Interviewer: The binder covers a patch of strands and neighbouring loops on a DUF3467 domain-containing protein from an unclassified Bradyrhizobium.

The target is: MNDATRNLAEQPPLTIQSVDVPDLQETFADSIGFVFFDGQTLRINFAVTRFGQAQQSGAVVAQRLPACRLVLTPGAAVELMNQIQQLTARMIQAGVLKPTAESSGRN

The starting 72-residue minibinder is: SEKIVKSFRKALLALVDEVREKKNLTKKGLKIYLKPLYRENIEDHRDKGKFESEEAFSKAYEEGLKFIESLD

Computed backbone of the complex, before any changes:
């Protein structure tokens, strides 16, 4: 087989450009409903809490509503995990999260 | 409008113990978590036409933020 029959280097290198989508809406979420791996993708169901008014005995009723569902490739899921780990470290340094001093995370 | 803020204060208080324990938040972290949650809910109420005016909404918004800031 011919290893190089043509000048394929005449094209510039592939460049990935970030393109803005001005109408893209942000979705608020305050919790995760569940996370599921279907054998090919990671599926994350995000949720939002809505405060209710129903309180006959003084009880406060809150509803948990689905906010969005993401489907991630395994590679995207790993990238997200790495980014969240870095964020968590910064949140501890900023005094937002408590340090993880106690750990039963013996693996 | 003040009934709305009172109801939302109850909801926020009911969440404090669960959120602080379950999400490993400091006092500072709790306030950072609760403020956008409150904003999202009060804005949803406004979007549903539950406030008489923009002034009533703005007052309820500020009162809720002050309440969250006062949490220990």
């Amino acid at each position: 087989m011919n290893d190089a029959t043509r000048n394929l280097a005449e094209q510039p290198p592939l460049t990935i450009q970030s393109v803005d989508v001005p109408d893209l809406q942000e979705t608020f979420a305050d919790s995760i409903g569940f996370v599921f791996f279907d054998g090919q993708t990671l599926r994350i169901n995000f949720a939002v809490t809505r405060f209710g008014q129903a309180q006959q005995s003084g009880a406060v009723v809150a509803q948990r509503l689905p906010a969005c569902r993401l489907v991630l490739t395994p590679g995207a899921a790993v990238e997200l995990m790495n980014q969240i780990q870095q964020l968590t470290a910064r949140m501890i340094q900023a005094g937002v999260l408590k340090p993880t001093a106690e750990s039963s995370g013996r693996n | 409008s003040e009934k709305i803020v009172k109801s939302f204060r109850k909801a926020l208080l009911a969440l404090v113990d669960e959120v602080r324990e379950k999400k490993n938040l400091t006092k500072k972290g709790l306030k950072i978590y609760l403020k956008p949650l409150y904003r999202e809910n009060i804005e949803d109420h406004r979007d549903k036409g539950k406030f008489e005016s923009e002034e009533a909404f703005s007052k309820a918004y500020e009162e809720g933020l002050k309440f969250i800031e006062s949490l220990d």

Designer: All structures and outcomes here are computed, not measured. Each round swaps binder residues in the parent sequence, the best design so far; the contact partners named belong to the target.

Interviewer: Take phenylalanine in place of Leu12, methionine in place of Gly29 and arginine in place of Asn41. Leu12 touches target Phe51, Gly29 grazes Val96, and Asn41 hydrogen-bonds to the Thr49 and Phe51 backbone. Stronger or weaker complex?

Designer: Much weaker, as predicted. No reliable pose emerges; larger side chains may crowd the interface.

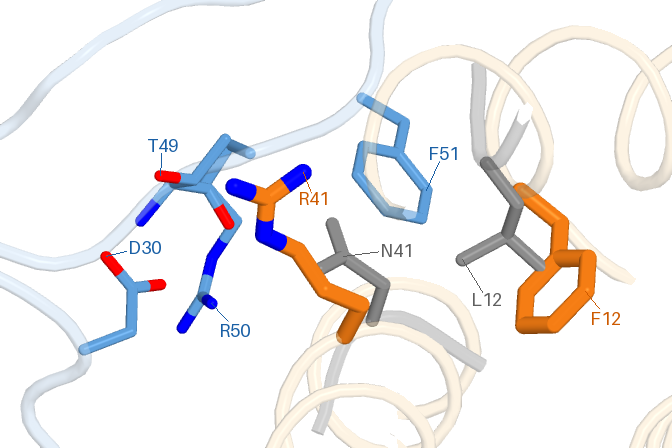
Arginine in place of Asn41 and phenylalanine in place of Leu12, overlaid on the earlier pose (old gray, new orange), near target Thr49 and Phe51 (blue). In every panel, a dashed line is a polar contact in that particular model; the discussion ignores those that don't recur across predictions.

Interviewer: Do arginine in place of Ile4, isoleucine in place of Phe8 and tryptophan in place of Gly29 compromise recognition? Only Phe8 has a firm contact, with Phe51.

Designer: Yes, predicted recognition suffers badly. Without a dependable pose, the cause is unclear.

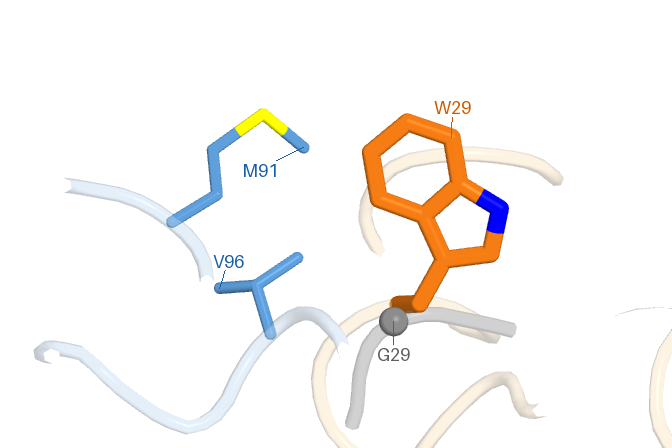
Tryptophan in place of Gly29, near target Met91 and Val96.

Interviewer: Would I regret ordering tryptophan in place of Phe8, arginine in place of Lys10, serine in place of Leu12 and asparagine in place of Thr26? The originals touch Phe51, Val60 and the Gly95–Lys98 loop.

Designer: Probably; expected binding is far worse, with no convincing pose. Both strand and loop contacts may suffer.

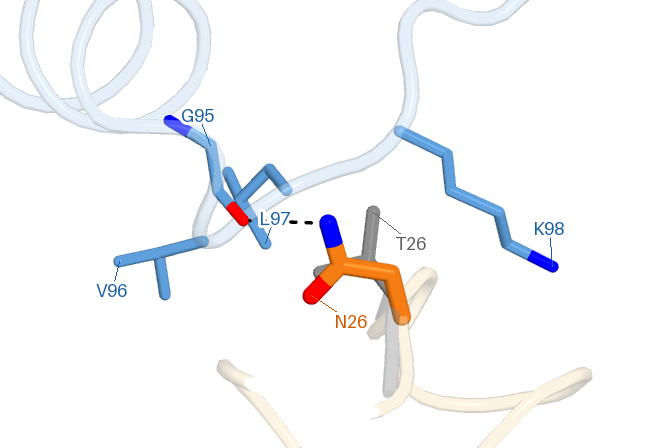
Asparagine in place of Thr26, near target Gly95–Lys98.

Interviewer: Do tyrosine in place of Phe8, glutamine in place of Gly29 and tryptophan in place of Glu40 strengthen or weaken the complex? Glu40 rests against target Phe28.

Designer: They greatly weaken the modelled complex, leaving no trustworthy pose to explain why.

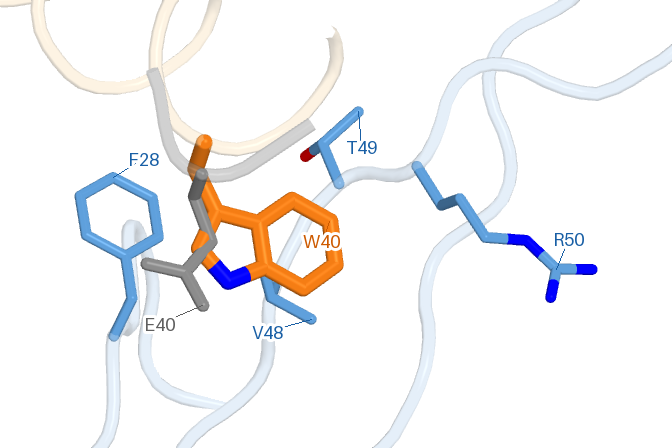
Tryptophan in place of Glu40, near target Phe28 and Arg50.

Interviewer: Is recognition compromised by tyrosine in place of Lys23, glycine in place of Pro36 and arginine in place of Glu43? Lys23 grazes Asp30, Pro36 touches Phe28, and Glu43 has no steady partner.

Designer: No, predicted recognition improves, and this becomes the parent sequence. The new residues make little contact, but binder Glu40 now leans on Arg50. Removing proline may relax the second helix.

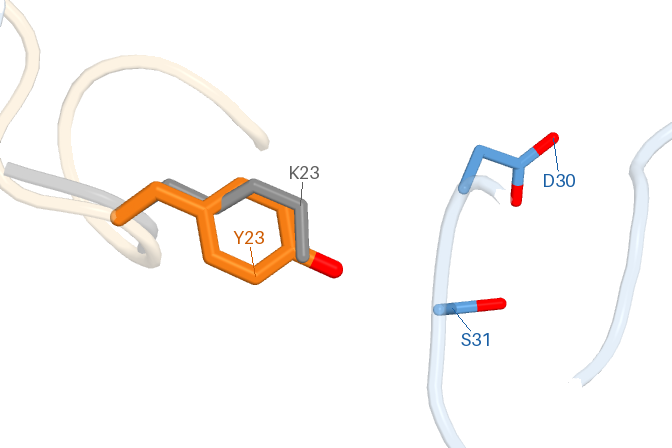
Tyrosine in place of Lys23, near target Asp30 and Ser31.

Interviewer: Would I regret leucine in place of Ala11, aspartate in place of Glu40 and asparagine in place of Ser53? Ala11 touches Phe51, Glu40 salt-bridges Arg50, and Ser53 lacks steady contact.

Designer: Not really; predicted binding is about unchanged, so the parent sequence stays. Leucine reaches Val60, and aspartate keeps the bridge.

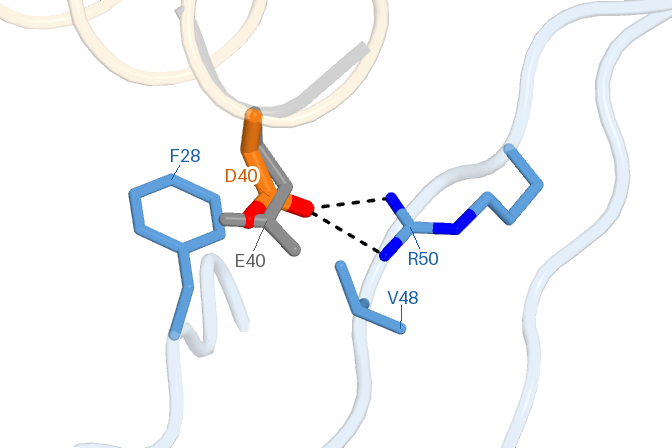
Aspartate in place of Glu40, near target Phe28 and Arg50.

Interviewer: Stronger or weaker with tyrosine in place of Leu15, glycine in place of Asn24 and, again, aspartate in place of Glu40? Leu15 touches Phe51; Asn24 hydrogen-bonds to Lys98.

Designer: Stronger, by prediction, and all three carry forward. From the first helix, tyrosine hydrogen-bonds to Thr49 and Arg64 while still touching Phe51, plausibly helping. Glycine keeps the backbone bond to Lys98, which needs no side chain.

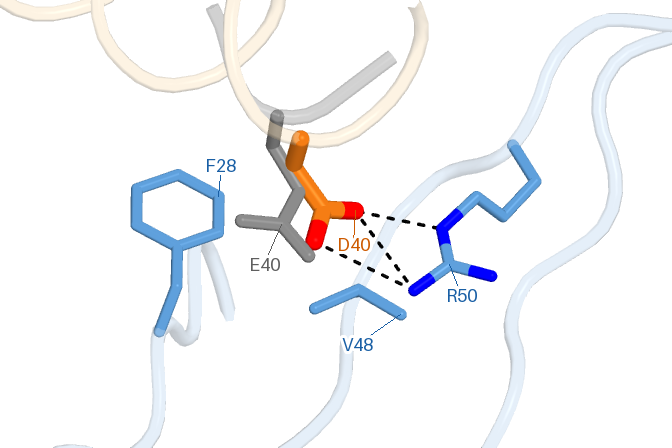
Aspartate in place of Glu40, beside target Phe28, Val48 and Arg50.

Interviewer: Does recognition suffer with serine in place of Tyr15, aspartate in place of Leu25 and histidine in place of Leu37? Tyr15 and Leu37 cover Thr49 and Phe51; Leu25 grazes Leu97.

Designer: Yes, severely in the prediction, with no reliable pose. Polar replacements probably suit these hydrophobic partners poorly.

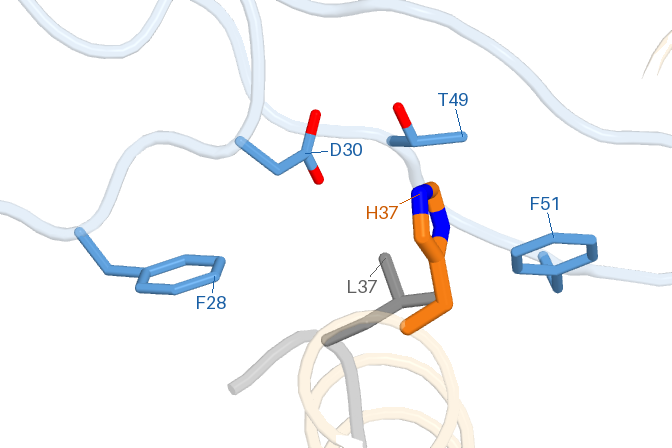
Histidine in place of Leu37, overlaid on the earlier pose near target Thr49 and Phe51.

Interviewer: Would I regret glutamate in place of each of Ser7, Asp40 and Asp44? Ser7 touches Val60; both aspartates salt-bridge Arg50.

Designer: Probably; computed binding drops sharply. Position 7 loses contact and position 44 its bridge. Glu40 still bridges, so I suspect the other two.

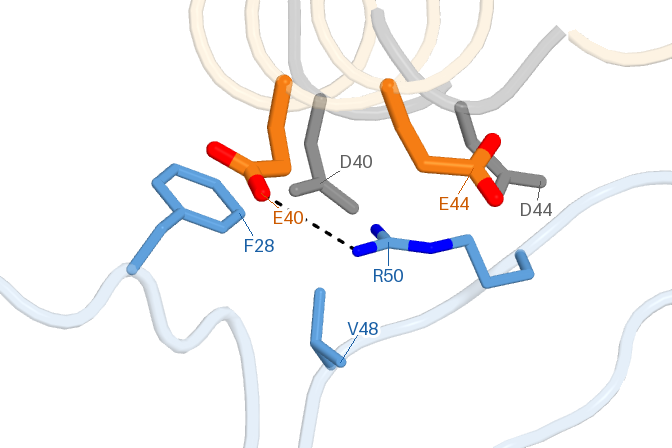
Glutamate in place of Asp40 and Asp44, near target Phe28 and Arg50.

Interviewer: Stronger or weaker with leucine in place of Ile4, glycine in place of Ala11 and tryptophan in place of Phe57? Ile4 touches Gln53; the others touch Phe51.

Designer: Far weaker, as modelled. All three contacts fade, suggesting a looser fit around Phe51.

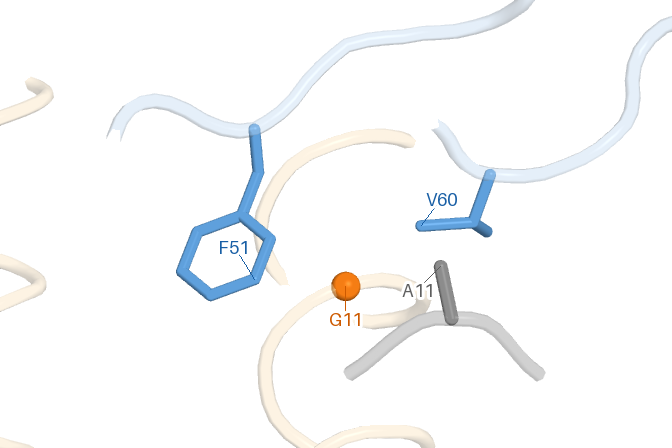
Glycine in place of Ala11, near target Phe51 and Val60.

Interviewer: Do isoleucine in place of Leu12, tryptophan in place of Tyr23 and leucine in place of Lys28 compromise recognition? Leu12 touches Phe51, Tyr23 grazes Leu97, and Lys28 hydrogen-bonds to Ala94's backbone.

Designer: Yes, predicted recognition declines. Isoleucine scarcely reaches Phe51, and leucine's side chain cannot hydrogen-bond; either could matter.

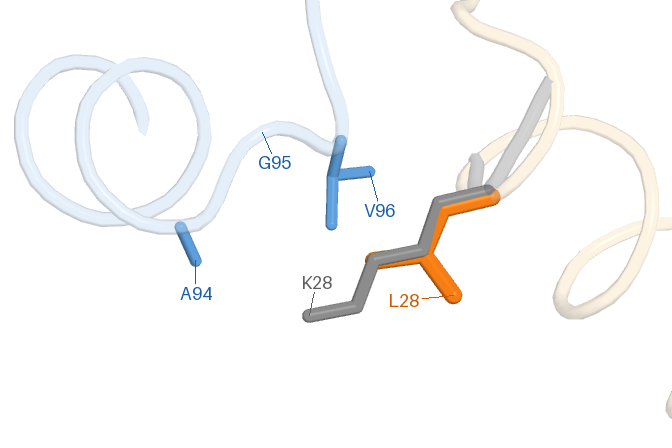
Leucine in place of Lys28, near target Ala94–Val96.

Interviewer: Would I regret arginine in place of Ser7, isoleucine in place of Thr26 and glutamate in place of Asp44? Thr26's hydroxyl bonds to the Gly95 and Val96 backbone; the others contact Val60 and Arg50.

Designer: Probably; expected binding is much worse. The hydroxyl bonds, position 7's Val60 contact and position 44's bridge disappear, so blame may be shared.

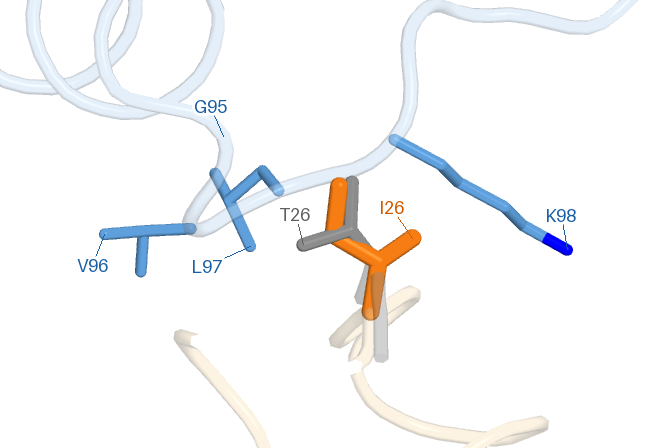
Isoleucine in place of Thr26, near target Gly95–Lys98.

Interviewer: Take leucine in place of Phe8, isoleucine in place of Leu25, glutamine in place of Asp40 and leucine in place of Arg43. Phe8 touches Phe51, Gly52 and Val60; Asp40 and Arg43 sit by Arg50. Stronger or weaker?

Designer: Much weaker, by prediction. Leu8 only skims Phe51, and neutral glutamine cannot salt-bridge, apparently outweighing any relief of repulsion between the arginines.

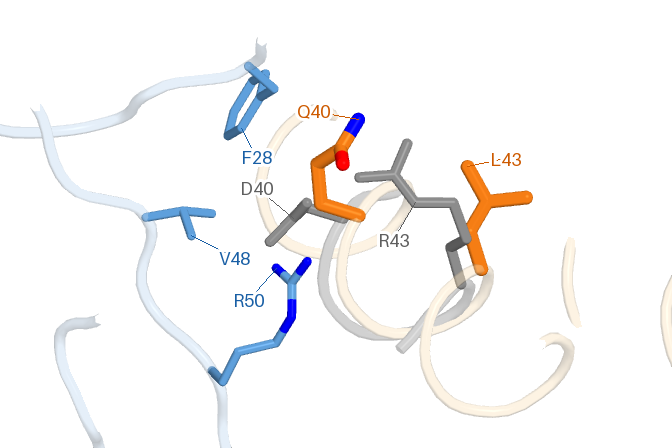
Glutamine in place of Asp40 and leucine in place of Arg43, near target Phe28 and Arg50.

Interviewer: Is recognition compromised by proline in place of Ile4, arginine in place of Tyr23, tyrosine in place of Leu25 and isoleucine in place of Leu37? The originals mainly contact Gln53, Thr49 and Phe51.

Designer: Yes, predicted recognition falls steeply. Ile37 trades Thr49 for Asp30, and the first helix loses contacts with Gln53 and Val60, perhaps because proline distorts it.

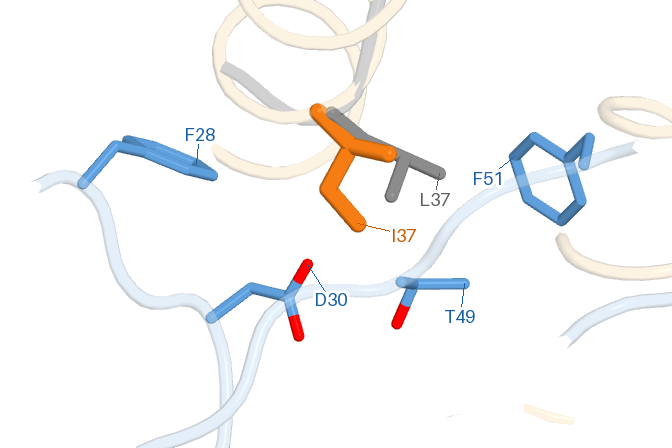
Isoleucine in place of Leu37, near target Asp30, Thr49 and Phe51.

Interviewer: Would I regret glutamine in place of both Ile4 and Gly24, leucine in place of Asn41 and tryptophan in place of Phe57? Their partners are Gln53, Lys98 and the Thr49–Phe51 strand.

Designer: Probably; modelled binding is far worse. Leucine forfeits asparagine's hydrogen bonds to the strand, and positions 4 and 57 disengage, which likely loosens the grip.

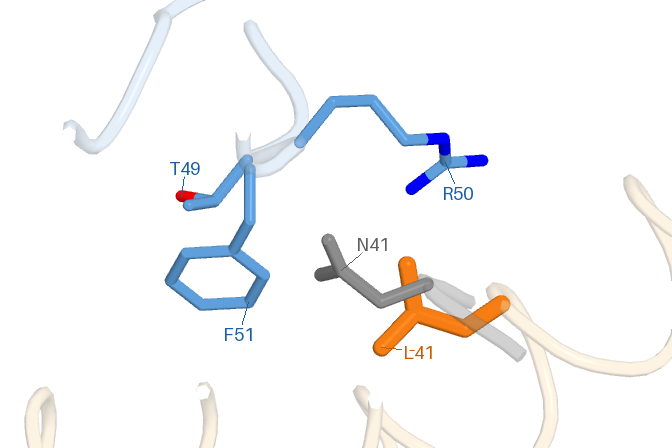
Leucine in place of Asn41, near target Thr49–Phe51.

Interviewer: Stronger or weaker with glutamate in place of both Thr26 and Asn41, plus tryptophan in place of Ile32? The first two bond to target backbone; Ile32 grazes Val96.

Designer: Far weaker, as computed. Tryptophan settles against Val96, but several hydrogen bonds vanish, possibly because charged glutamate's side chain cannot donate them.

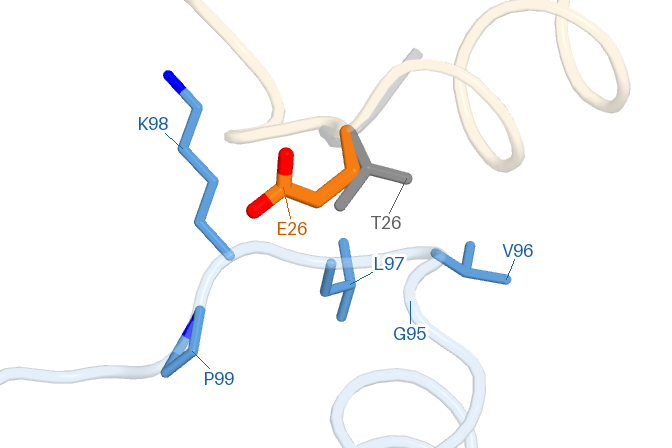
Glutamate in place of Thr26, near target Gly95–Pro99.

Interviewer: Do leucine in place of Ile4, tryptophan in place of Tyr23, histidine in place of Tyr33 and tyrosine in place of His45 compromise recognition? Tyr33 bonds to Asp30's backbone, His45 to Phe51's.

Designer: No, predicted recognition improves, and all four join the parent sequence. Leu4 still touches Gln53, Tyr45 keeps its bond, and binder Ser7 gains one to Val60's backbone. Yet binder positions 15 and 33 lose hydrogen bonds, so the contacts don't readily explain the gain.

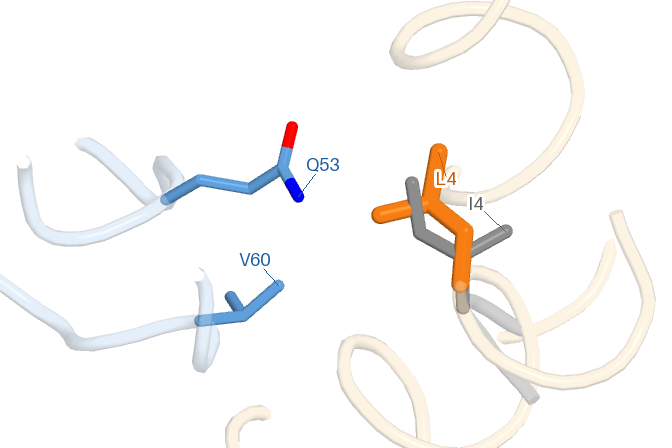
Leucine in place of Ile4, near target Gln53 and Val60.

Interviewer: Would I regret alanine in place of Ser7, glutamate in place of Asp40 and tyrosine in place of Asp44? These hold Val60 and Arg50.

Designer: Probably; expected binding worsens greatly. The likely cause is losing serine's hydrogen bond and both salt bridges.

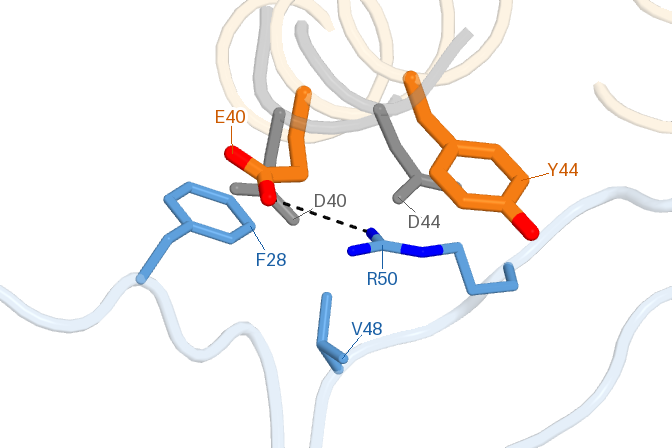
Glutamate in place of Asp40 and tyrosine in place of Asp44, near target Phe28 and Arg50.

Interviewer: Take aspartate in place of Thr26, alanine in place of Gly29, threonine in place of Ile32 and glycine in place of Asp40. The first three sit by Val96; Asp40 bridges Arg50. Stronger or weaker?

Designer: Much weaker in the prediction. Thr26's hydroxyl bonds and Asp40's bridge go, probably loosening both sites.

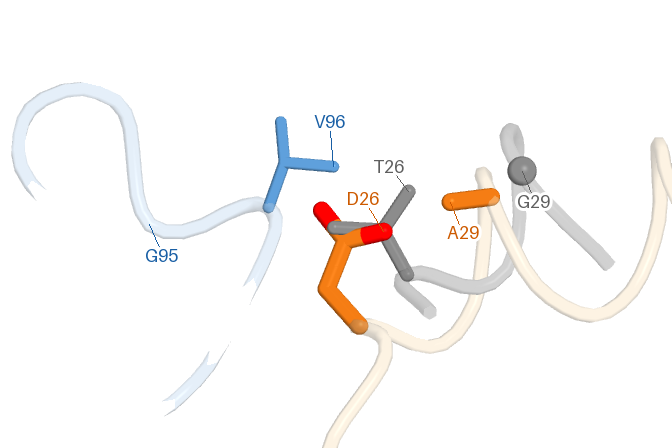
Aspartate in place of Thr26 and alanine in place of Gly29, near target Gly95 and Val96, with the old binder overlaid on the new pose.

Interviewer: Which design comes out best?

Designer: The one from round seventeen, which also carries the swaps from rounds five and seven. It has a confident modelled interface and is predicted to bind far better than the start.

Its sequence is: SEKLVKSFRKALLAYVDEVREKWGLTKKGLKIHLKGLYRDNIRDYRDKGKFESEEAFSKAYEEGLKFIESLD

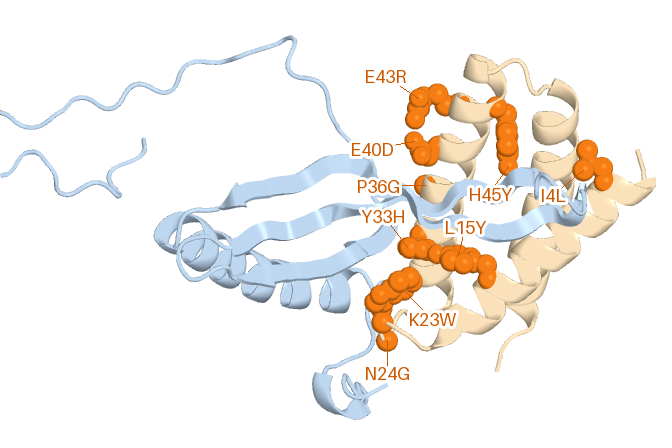
The final complex, target pale blue and binder pale orange, with changed side chains as orange spheres.

Interviewer: What does this target want from a binder?

Designer: Swaps come in groups, so individual roles are inferred. The predictions favor surrounding target Phe51 with binder Phe8, Ala11, Leu12, Tyr15, Leu37 and Phe57, a snug, largely hydrophobic shell. They favor short acids, Asp40 and Asp44, facing target Arg50, and side chains that hydrogen-bond to target backbone: Ser7, Thr26, Lys28, Asn41 and Tyr45. They argue against shrinking that shell, removing those acids or hydrogen-bond donors, and adding bulk at binder Gly29.